Student: The target is a DUF4279 domain-containing protein from Burkholderiaceae.

Target sequence: MTNHPLAYATFHVMGNAVVPMFWTEYFSLSPDTAIAKGEPFVTPSGRLAGPGRVGLWGSSSKRFIHSNDLTPHLRFLVQRLNLARVDLPQVVAEKEVKLRFFCYWNTRSGDRVTDIPQDIRTMMEALGGTIEIDEYRD

Starting nanobody, numbered sequentially along the chain: QVQLVESGGGLVQPGRSLRLSCAASGYTIRGKALAWYRQAPGKQRELVASIYSPEIAGYADSVKGRFTISRDNGKNTVYLQMNSLKPEDTAVYYCNVDVKKYWGQGTQVTVSS

Structure prediction before any mutation:
Amino acid sequence: MTNHPLAYATFHVMGNAVVPMFWTEYFSLSPDTAIAKGEPFVTPSGRLAGPGRVGLWGSSSKRFIHSNDLTPHLRFLVQRLNLARVDLPQVVAEKEVKLRFFCYWNTRSGDRVTDIPQDIRTMMEALGGTIEIDEYRD
Amino acid sequence: QVQLVESGGGLVQPGRSLRLSCAASGYTIRGKALAWYRQAPGKQRELVASIYSPEIAGYADSVKGRFTISRDNGKNTVYLQMNSLKPEDTAVYYCNVDVKKYWGQGTQVTVSS
């Protein structure tokens, strides 16, 4: 019996100009992944790697939400990071970064359809960001 | 032709409330981002509140806890409930539909003794 989740999401701040400590302070949240371009970083396994090829600040829903559908994972991240904050569009433009939801999705035998809420799509479009599906099968 | 008409502004004493309305015609607000901006004399226009859904709304720190943005898709209207008004809330308030795409002409809110 495997206990693998069928869905989870990660919010990313990405790009060559990412300064992870800025985003940690801005969101008041320690990330799961923190990479600055050209600097060493710590992998999820705790090993030192690098130099980073591109900057990345990432926070995952995986440890907190146990749903096999994407909606609960995405709503958790929107609330946890307070992504509706009115200054975020300006900060994204000033810091020259891109925002992304990176969604793990196991479609099993092809009988599952992703459930991304329209309001979250509209929010990400307004932020100039993307929602990307990393799809797998059993 | 798209039109956004704000209403509900006026002169009020500090501590009072106003409710702004913005009725849209020629464009459906359902599924669109909605916002209120304000511009005080001599200052740049600033974002006050935005709403994507009842569960996803954001506010400037200066108004958080006092202002509430809402929408009625059936009436094609966005609202701003402004409670506990302060003199520093004095500005022309503009509604915005679809992330800076469509703007109203603005409604004056003046808070003074």
């Amino acid at each position: 019996m495997t206990n693998h989740p069928l869905a989870y999401a990660t919010f990313h701040v990405m790009g060559n100009a990412v300064v992870p400590m800025f985003w940690t302070e801005y969101f008041s949240l320690s990330p799961d992944t923190a990479i600055a371009k050209g600097e060493p970083f710590v992998t999820p396994s705790g090993r030192l790697a690098g130099p980073g090829r591109v900057g990345l600040w990432g926070s995952s829903s995986k440890r907190f939400i146990h749903s096999n559908d994407l909606t609960p994972h995405l709503r958790f991240l929107v609330q946890r990071l307070n992504l509706a904050r009115v200054d975020l569009p300006q900060v994204v433009a000033e810091k020259e970064v891109k925002l992304r939801f990176f969604c793990y999705w196991n479609t099993r035998s092809g009988d599952r359809v992703t459930d991304i809420p329209q309001d979250i799509r509209t929010m990400m479009e307004a932020l100039g960001g993307t929602i990307e599906i990393d799809e797998y099968r059993d | 032709q798209v039109q956004l008409v704000e209403s509900g502004g006026g002169l009020v004493q500090p501590g009072r409330s106003l409710r702004l309305s913005c009725a849209a015609s020629g464009y459906t607000i359902r599924g669109k981002a909605l916002a209120w901006y304000r511009q005080a004399p001599g200052k740049q226009r600033e974002l006050v509140a935005s709403i994507y859904s009842p569960e996803i709304a954001g506010y400037a720190d200066s108004v958080k806890g006092r202002f509430t943005i809402s929408r009625d898709n059936g009436k094609n209207t966005v609202y701003l409930q402004m409670n506990s008004l302060k003199p520093e809330d004095t500005a022309v308030y503009y509604c915005n539909v679809d992330v800076k795409k469509y703007w109203g002409q603005g409604t004056q809110v003046t808070v003074s003794s």

All structures here are predicted, and every binding outcome is inferred from them rather than measured.

What do the nanobody mutations A33T, E55D and V99W do?

Tutor: Ala33 in CDR1 grazes target Thr122, Glu55 in CDR2 grazes target Arg75, and Val99 in CDR3 rests against target Ala126. The mutant is strongly disfavored by the calculation, with no reliable binding pose. Tryptophan may be too large for valine's place, though its effect isn't isolated.

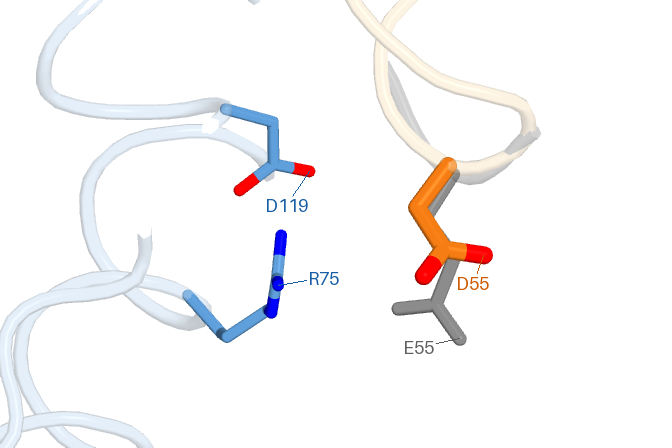
E55D near target Arg75 and Asp119, with the old side chain gray, the new one orange and target residues blue. Dashes in these pictures mark polar contacts in a single prediction; the description keeps to bonds found in a majority of the models.

Student: What about Y52T and G58D?

Tutor: In CDR2, Tyr52 lies against the target's helical Thr122, Met123 and Ala126, while Gly58 brushes its loop residues Ala84 and Val86. This pair is predicted to be very harmful. No convincing complex forms, perhaps because threonine cannot cover the largely nonpolar patch under the ring.

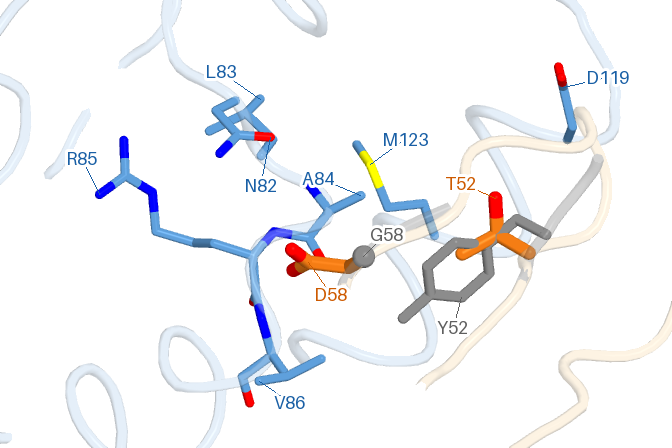
Y52T and G58D overlaid on the earlier pose, near target Ala84, Val86 and Met123.

Student: And G31D with E55T?

Tutor: Gly31 in CDR1 makes a backbone hydrogen bond to target Thr122, and Glu55 only skims target Arg75. This mutant outperforms the start in silico and becomes the working design. Asp31 keeps the hydrogen bond and adds packing against target Gln118, while Thr55 lightly touches target Arg75 and Asp119. The added packing may help, as may removing a negative charge near Asp119.

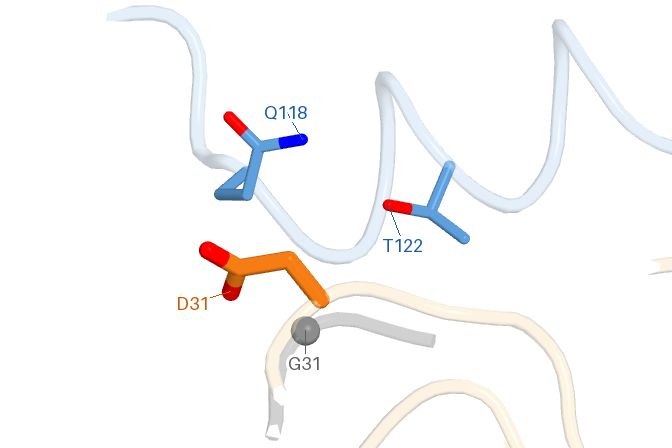
G31D beside target Gln118 and Thr122.

Student: How do D31S, Y52D and Y59R fare?

Tutor: Asp31 meets target Gln118 and Thr122, Tyr52 covers the helix patch, and Tyr59 in CDR2 grazes target Val86. The mutant is expected to be a much weaker binder, and its placement is uncertain. Burying aspartate's charge against target Met123 is a plausible cost.

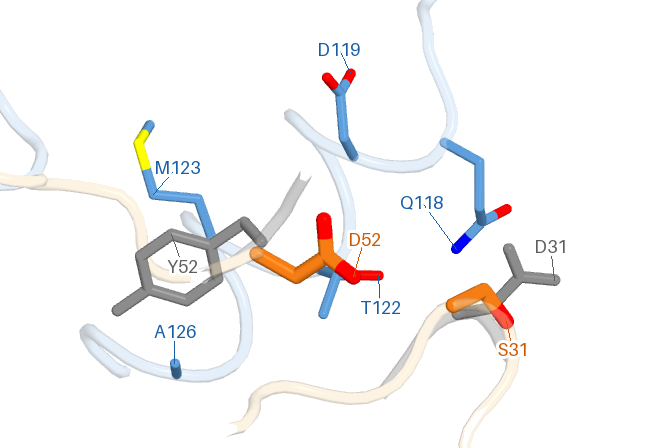
Y52D and D31S overlaid on the earlier pose, near target Gln118, Thr122 and Met123.

Student: What happens with Y52W, G58A and Y59H?

Tutor: Tyr52 sits on the target helix, with Gly58 and Tyr59 at the edge of target Val86. The calculation heavily disfavors the combination and yields no dependable pose. Tryptophan is still aromatic, but its larger ring may not fit.

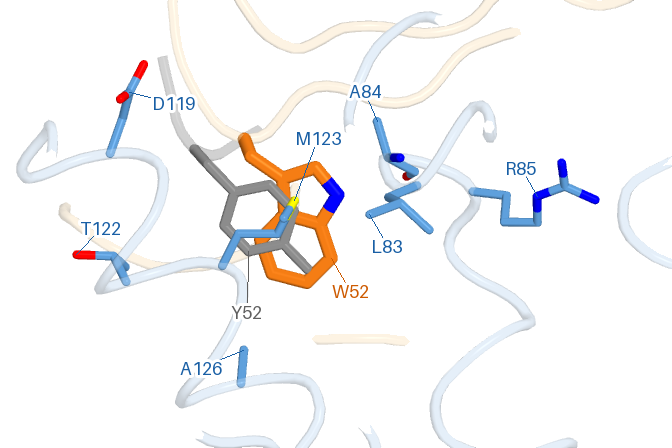
Y52W among target Ala84, Thr122, Met123 and Ala126.

Student: Suppose Y52W and G58A come with S50R instead?

Tutor: Ser50 in CDR2, like Gly58, lightly touches target Ala84 and Val86, beside Tyr52's helix patch. This mutant also underperforms badly in silico, without a settled pose. The shared mutations are suspects, and arginine adds bulk and charge near nonpolar residues.

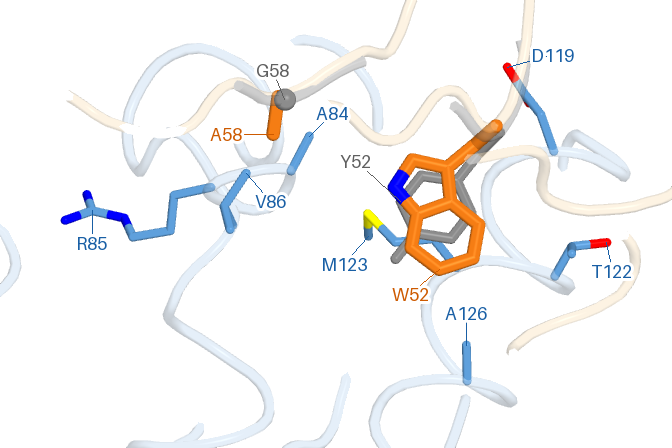
Y52W and G58A near target Ala84, Val86 and Met123.

Student: What of Y52I, I56D and G58L?

Tutor: Ile56 in CDR2 nestles against target Val78 and Asp119, while Tyr52 meets the helix and Gly58 borders the loop. These mutations are predicted to be highly harmful, leaving no trustworthy pose. Asp56 would trade hydrophobic packing for likely repulsion from target Asp119, and the ring at 52 is lost too.

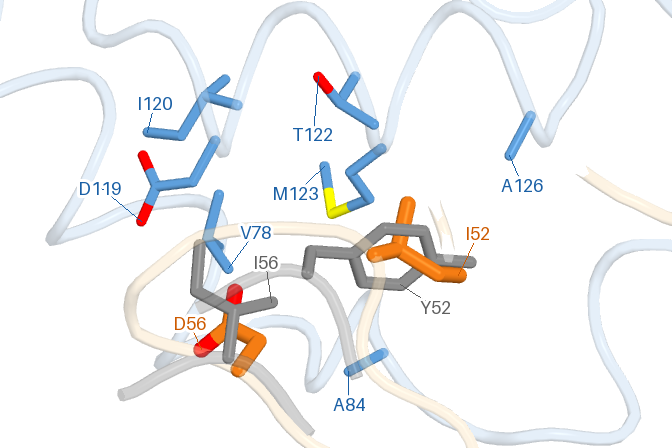
Y52I and I56D overlaid on the earlier pose, near target Val78, Asp119 and Met123.

Student: And S50W, A57T and Y59D?

Tutor: All three original CDR2 residues make only glancing contact with the target loop: Ser50 with Ala84 and Val86, Ala57 with Ala84, and Tyr59 with Val86. Much weaker binding is expected, and no clear pose emerges. Such light contacts don't explain the loss, though crowding or an altered CDR2 shape could.

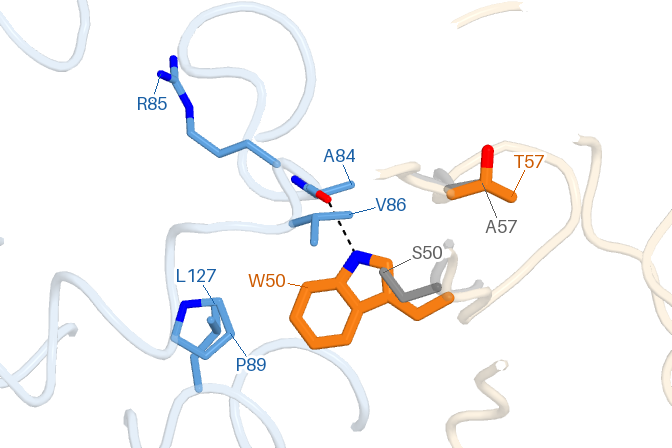
S50W and A57T near target Ala84, Arg85 and Val86.

Student: What do I56M and A57S give?

Tutor: Ile56 presses against target Val78 and Asp119, and Ala57 skims target Ala84. The mutant underperforms the working design in silico. Yet Met56 keeps both contacts and reaches target Ile120 and Met123, Ser57 still skims Ala84, and binder Tyr52 now packs against Ala84 too. The contacts don't account for the decline.

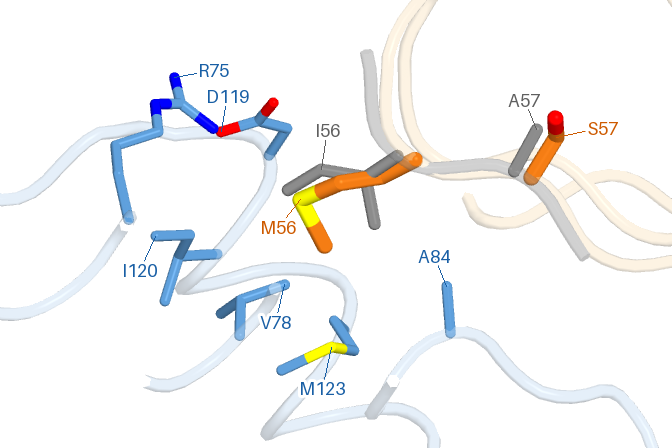
I56M and A57S near target Val78, Ala84, Ile120 and Met123.

Student: How about Y52N, S53T and T55S?

Tutor: Ser53 in CDR2 sits against target Asp119 and hydrogen-bonds to it. Tyr52 covers the helix patch, and Thr55 brushes target Arg75 and Asp119. The set is sharply disfavored by the calculation, with no credible pose. Asparagine probably cannot replace the ring's packing, and threonine's extra methyl could disturb the hydrogen bond.

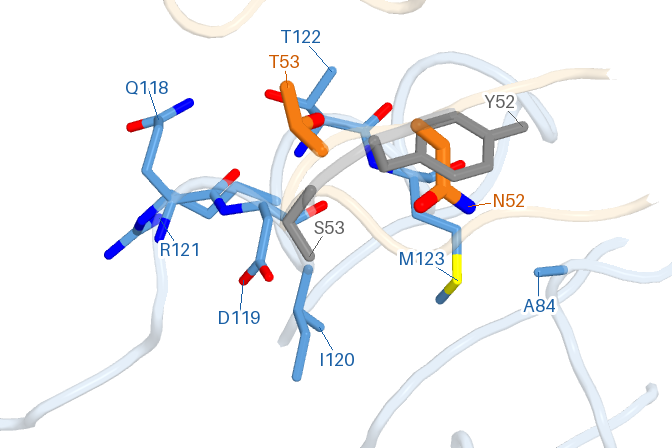
Y52N and S53T overlaid on the earlier pose, near target Asp119, Thr122 and Met123.

Student: And S53G with Y59Q?

Tutor: Ser53 bonds to target Asp119, whereas Tyr59 just reaches target Val86. The pair is predicted to be very harmful. The pose is unresolved even with Tyr52 intact, which suggests the serine hydroxyl matters, although Y59Q may contribute.

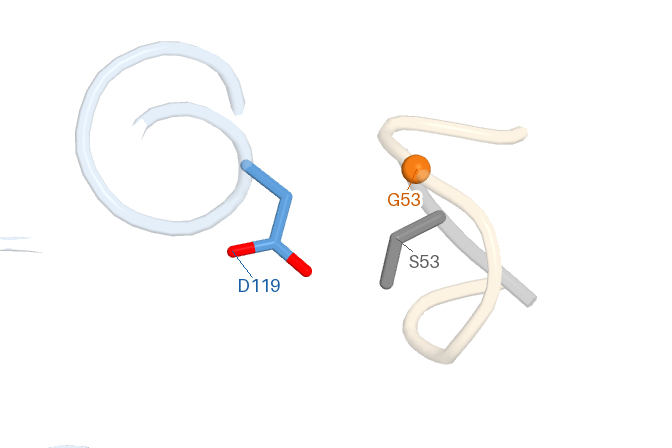
S53G beside target Asp119.

Student: What follows from A33H, S50E and S53F?

Tutor: Ala33 grazes target Thr122 and Ala126, Ser50 borders the target loop, and Ser53 holds target Asp119. This mutant is expected to be a far weaker binder and cannot be placed reliably. Each small side chain grows, possibly crowding the interface, and phenylalanine cannot supply serine's hydrogen bond.

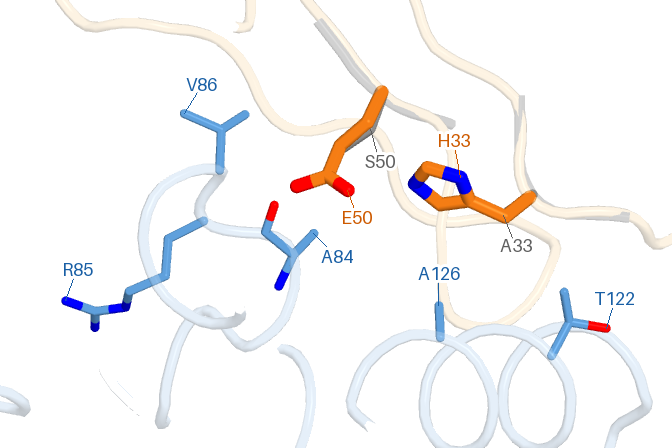
S50E and A33H overlaid on the earlier pose, near target Ala84, Val86, Thr122 and Ala126.

Student: What if Y52W and G58A accompany T55S?

Tutor: Tyr52 lies on the target helix, Gly58 by the loop, and Thr55 near target Arg75 and Asp119. In silico, the mutant greatly underperforms and lacks a firm pose. Y52W with G58A fares poorly alongside three different partners, which points to that pair without separating its members.

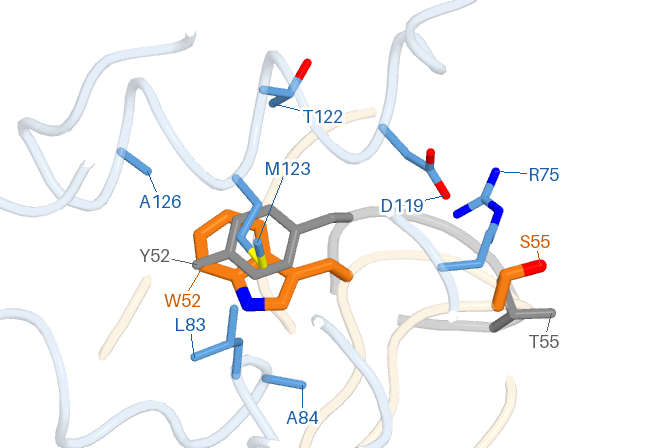
Y52W and T55S near target Arg75, Asp119 and Met123.

Student: How do S53N and I56W do?

Tutor: Ser53 and Ile56 both contact target Asp119, and Ile56 also meets target Val78. The calculation strongly disfavors them and leaves the complex undefined. Asparagine may have the wrong reach for the hydrogen bond, or tryptophan may be too broad for the space.

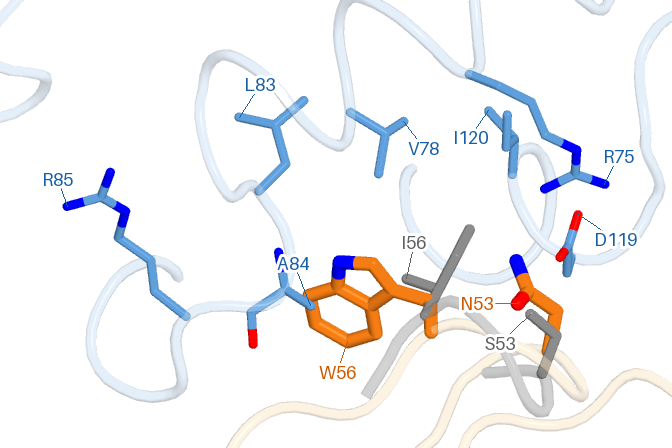
I56W and S53N overlaid on the earlier pose, near target Val78, Asp119 and Ile120.

Student: And P54A, I56M and K100G?

Tutor: Neither Pro54 in CDR2 nor Lys100 in CDR3 touches the target consistently, while Ile56 leans on target Val78 and Asp119. This mutant is favored by the calculation and becomes the working design. Met56 adds target Ile120 and Met123 to those contacts, and binder Tyr52 gains target Ala84. Ala54 and Gly100 make no lasting contact.

The same gains appear when I56M is paired with A57S, yet that mutant underperforms, so methionine alone cannot take the credit. Perhaps A57S is costly, or P54A or K100G lets the binder's loops settle better.

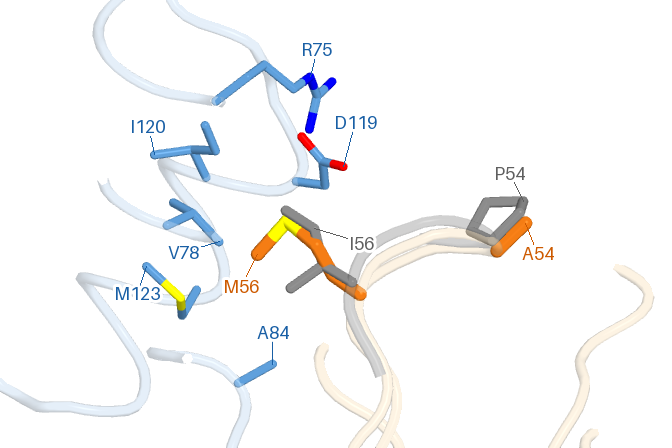
I56M and P54A near target Val78, Asp119, Ile120 and Met123.

Student: Which design is best overall?

Tutor: The one carrying G31D, P54A, E55T, I56M and K100G. It is expected to be a much stronger binder than the start, and its interface is confidently predicted.

Final sequence: QVQLVESGGGLVQPGRSLRLSCAASGYTIRDKALAWYRQAPGKQRELVASIYSATMAGYADSVKGRFTISRDNGKNTVYLQMNSLKPEDTAVYYCNVDVGKYWGQGTQVTVSS

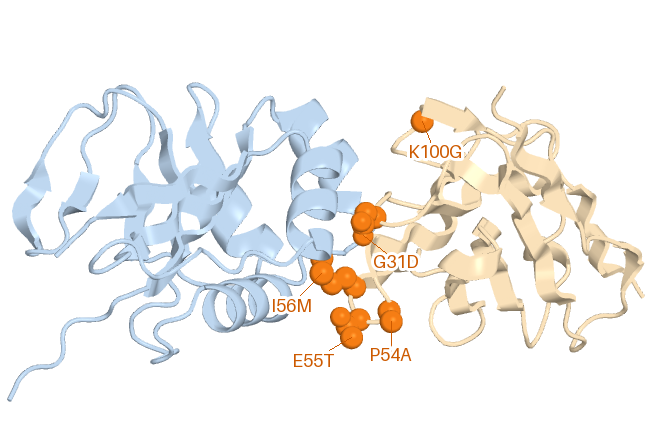
The final complex, with the target pale blue, the binder pale orange and side chains that differ from the start as orange spheres.

Student: So what does this target want from a binder?

Tutor: The predictions favor an interface centered on CDR2. That means tyrosine at 52 against target Ala84, Thr122, Met123 and Ala126, a small hydroxyl at 53 bonding to target Asp119, and a nonaromatic hydrophobic side chain at 56 by target Val78, with methionine also reaching Ile120 and Met123. Around these, binder Asp31 meets target Gln118 and bonds through its backbone to Thr122. The binder's framework Leu47 and CDR3 Val99 add nonpolar contacts with target Val86 and Ala126, respectively.

They disfavor mutants that replace Tyr52 or Ser53, put aspartate or tryptophan at 56, enlarge 33, 50, 57, 58 or 99, or replace Tyr59. Since every mutant combines mutations, these warnings apply most securely to the combinations. The favored designs keep Tyr52 and Ser53 and change residues around them.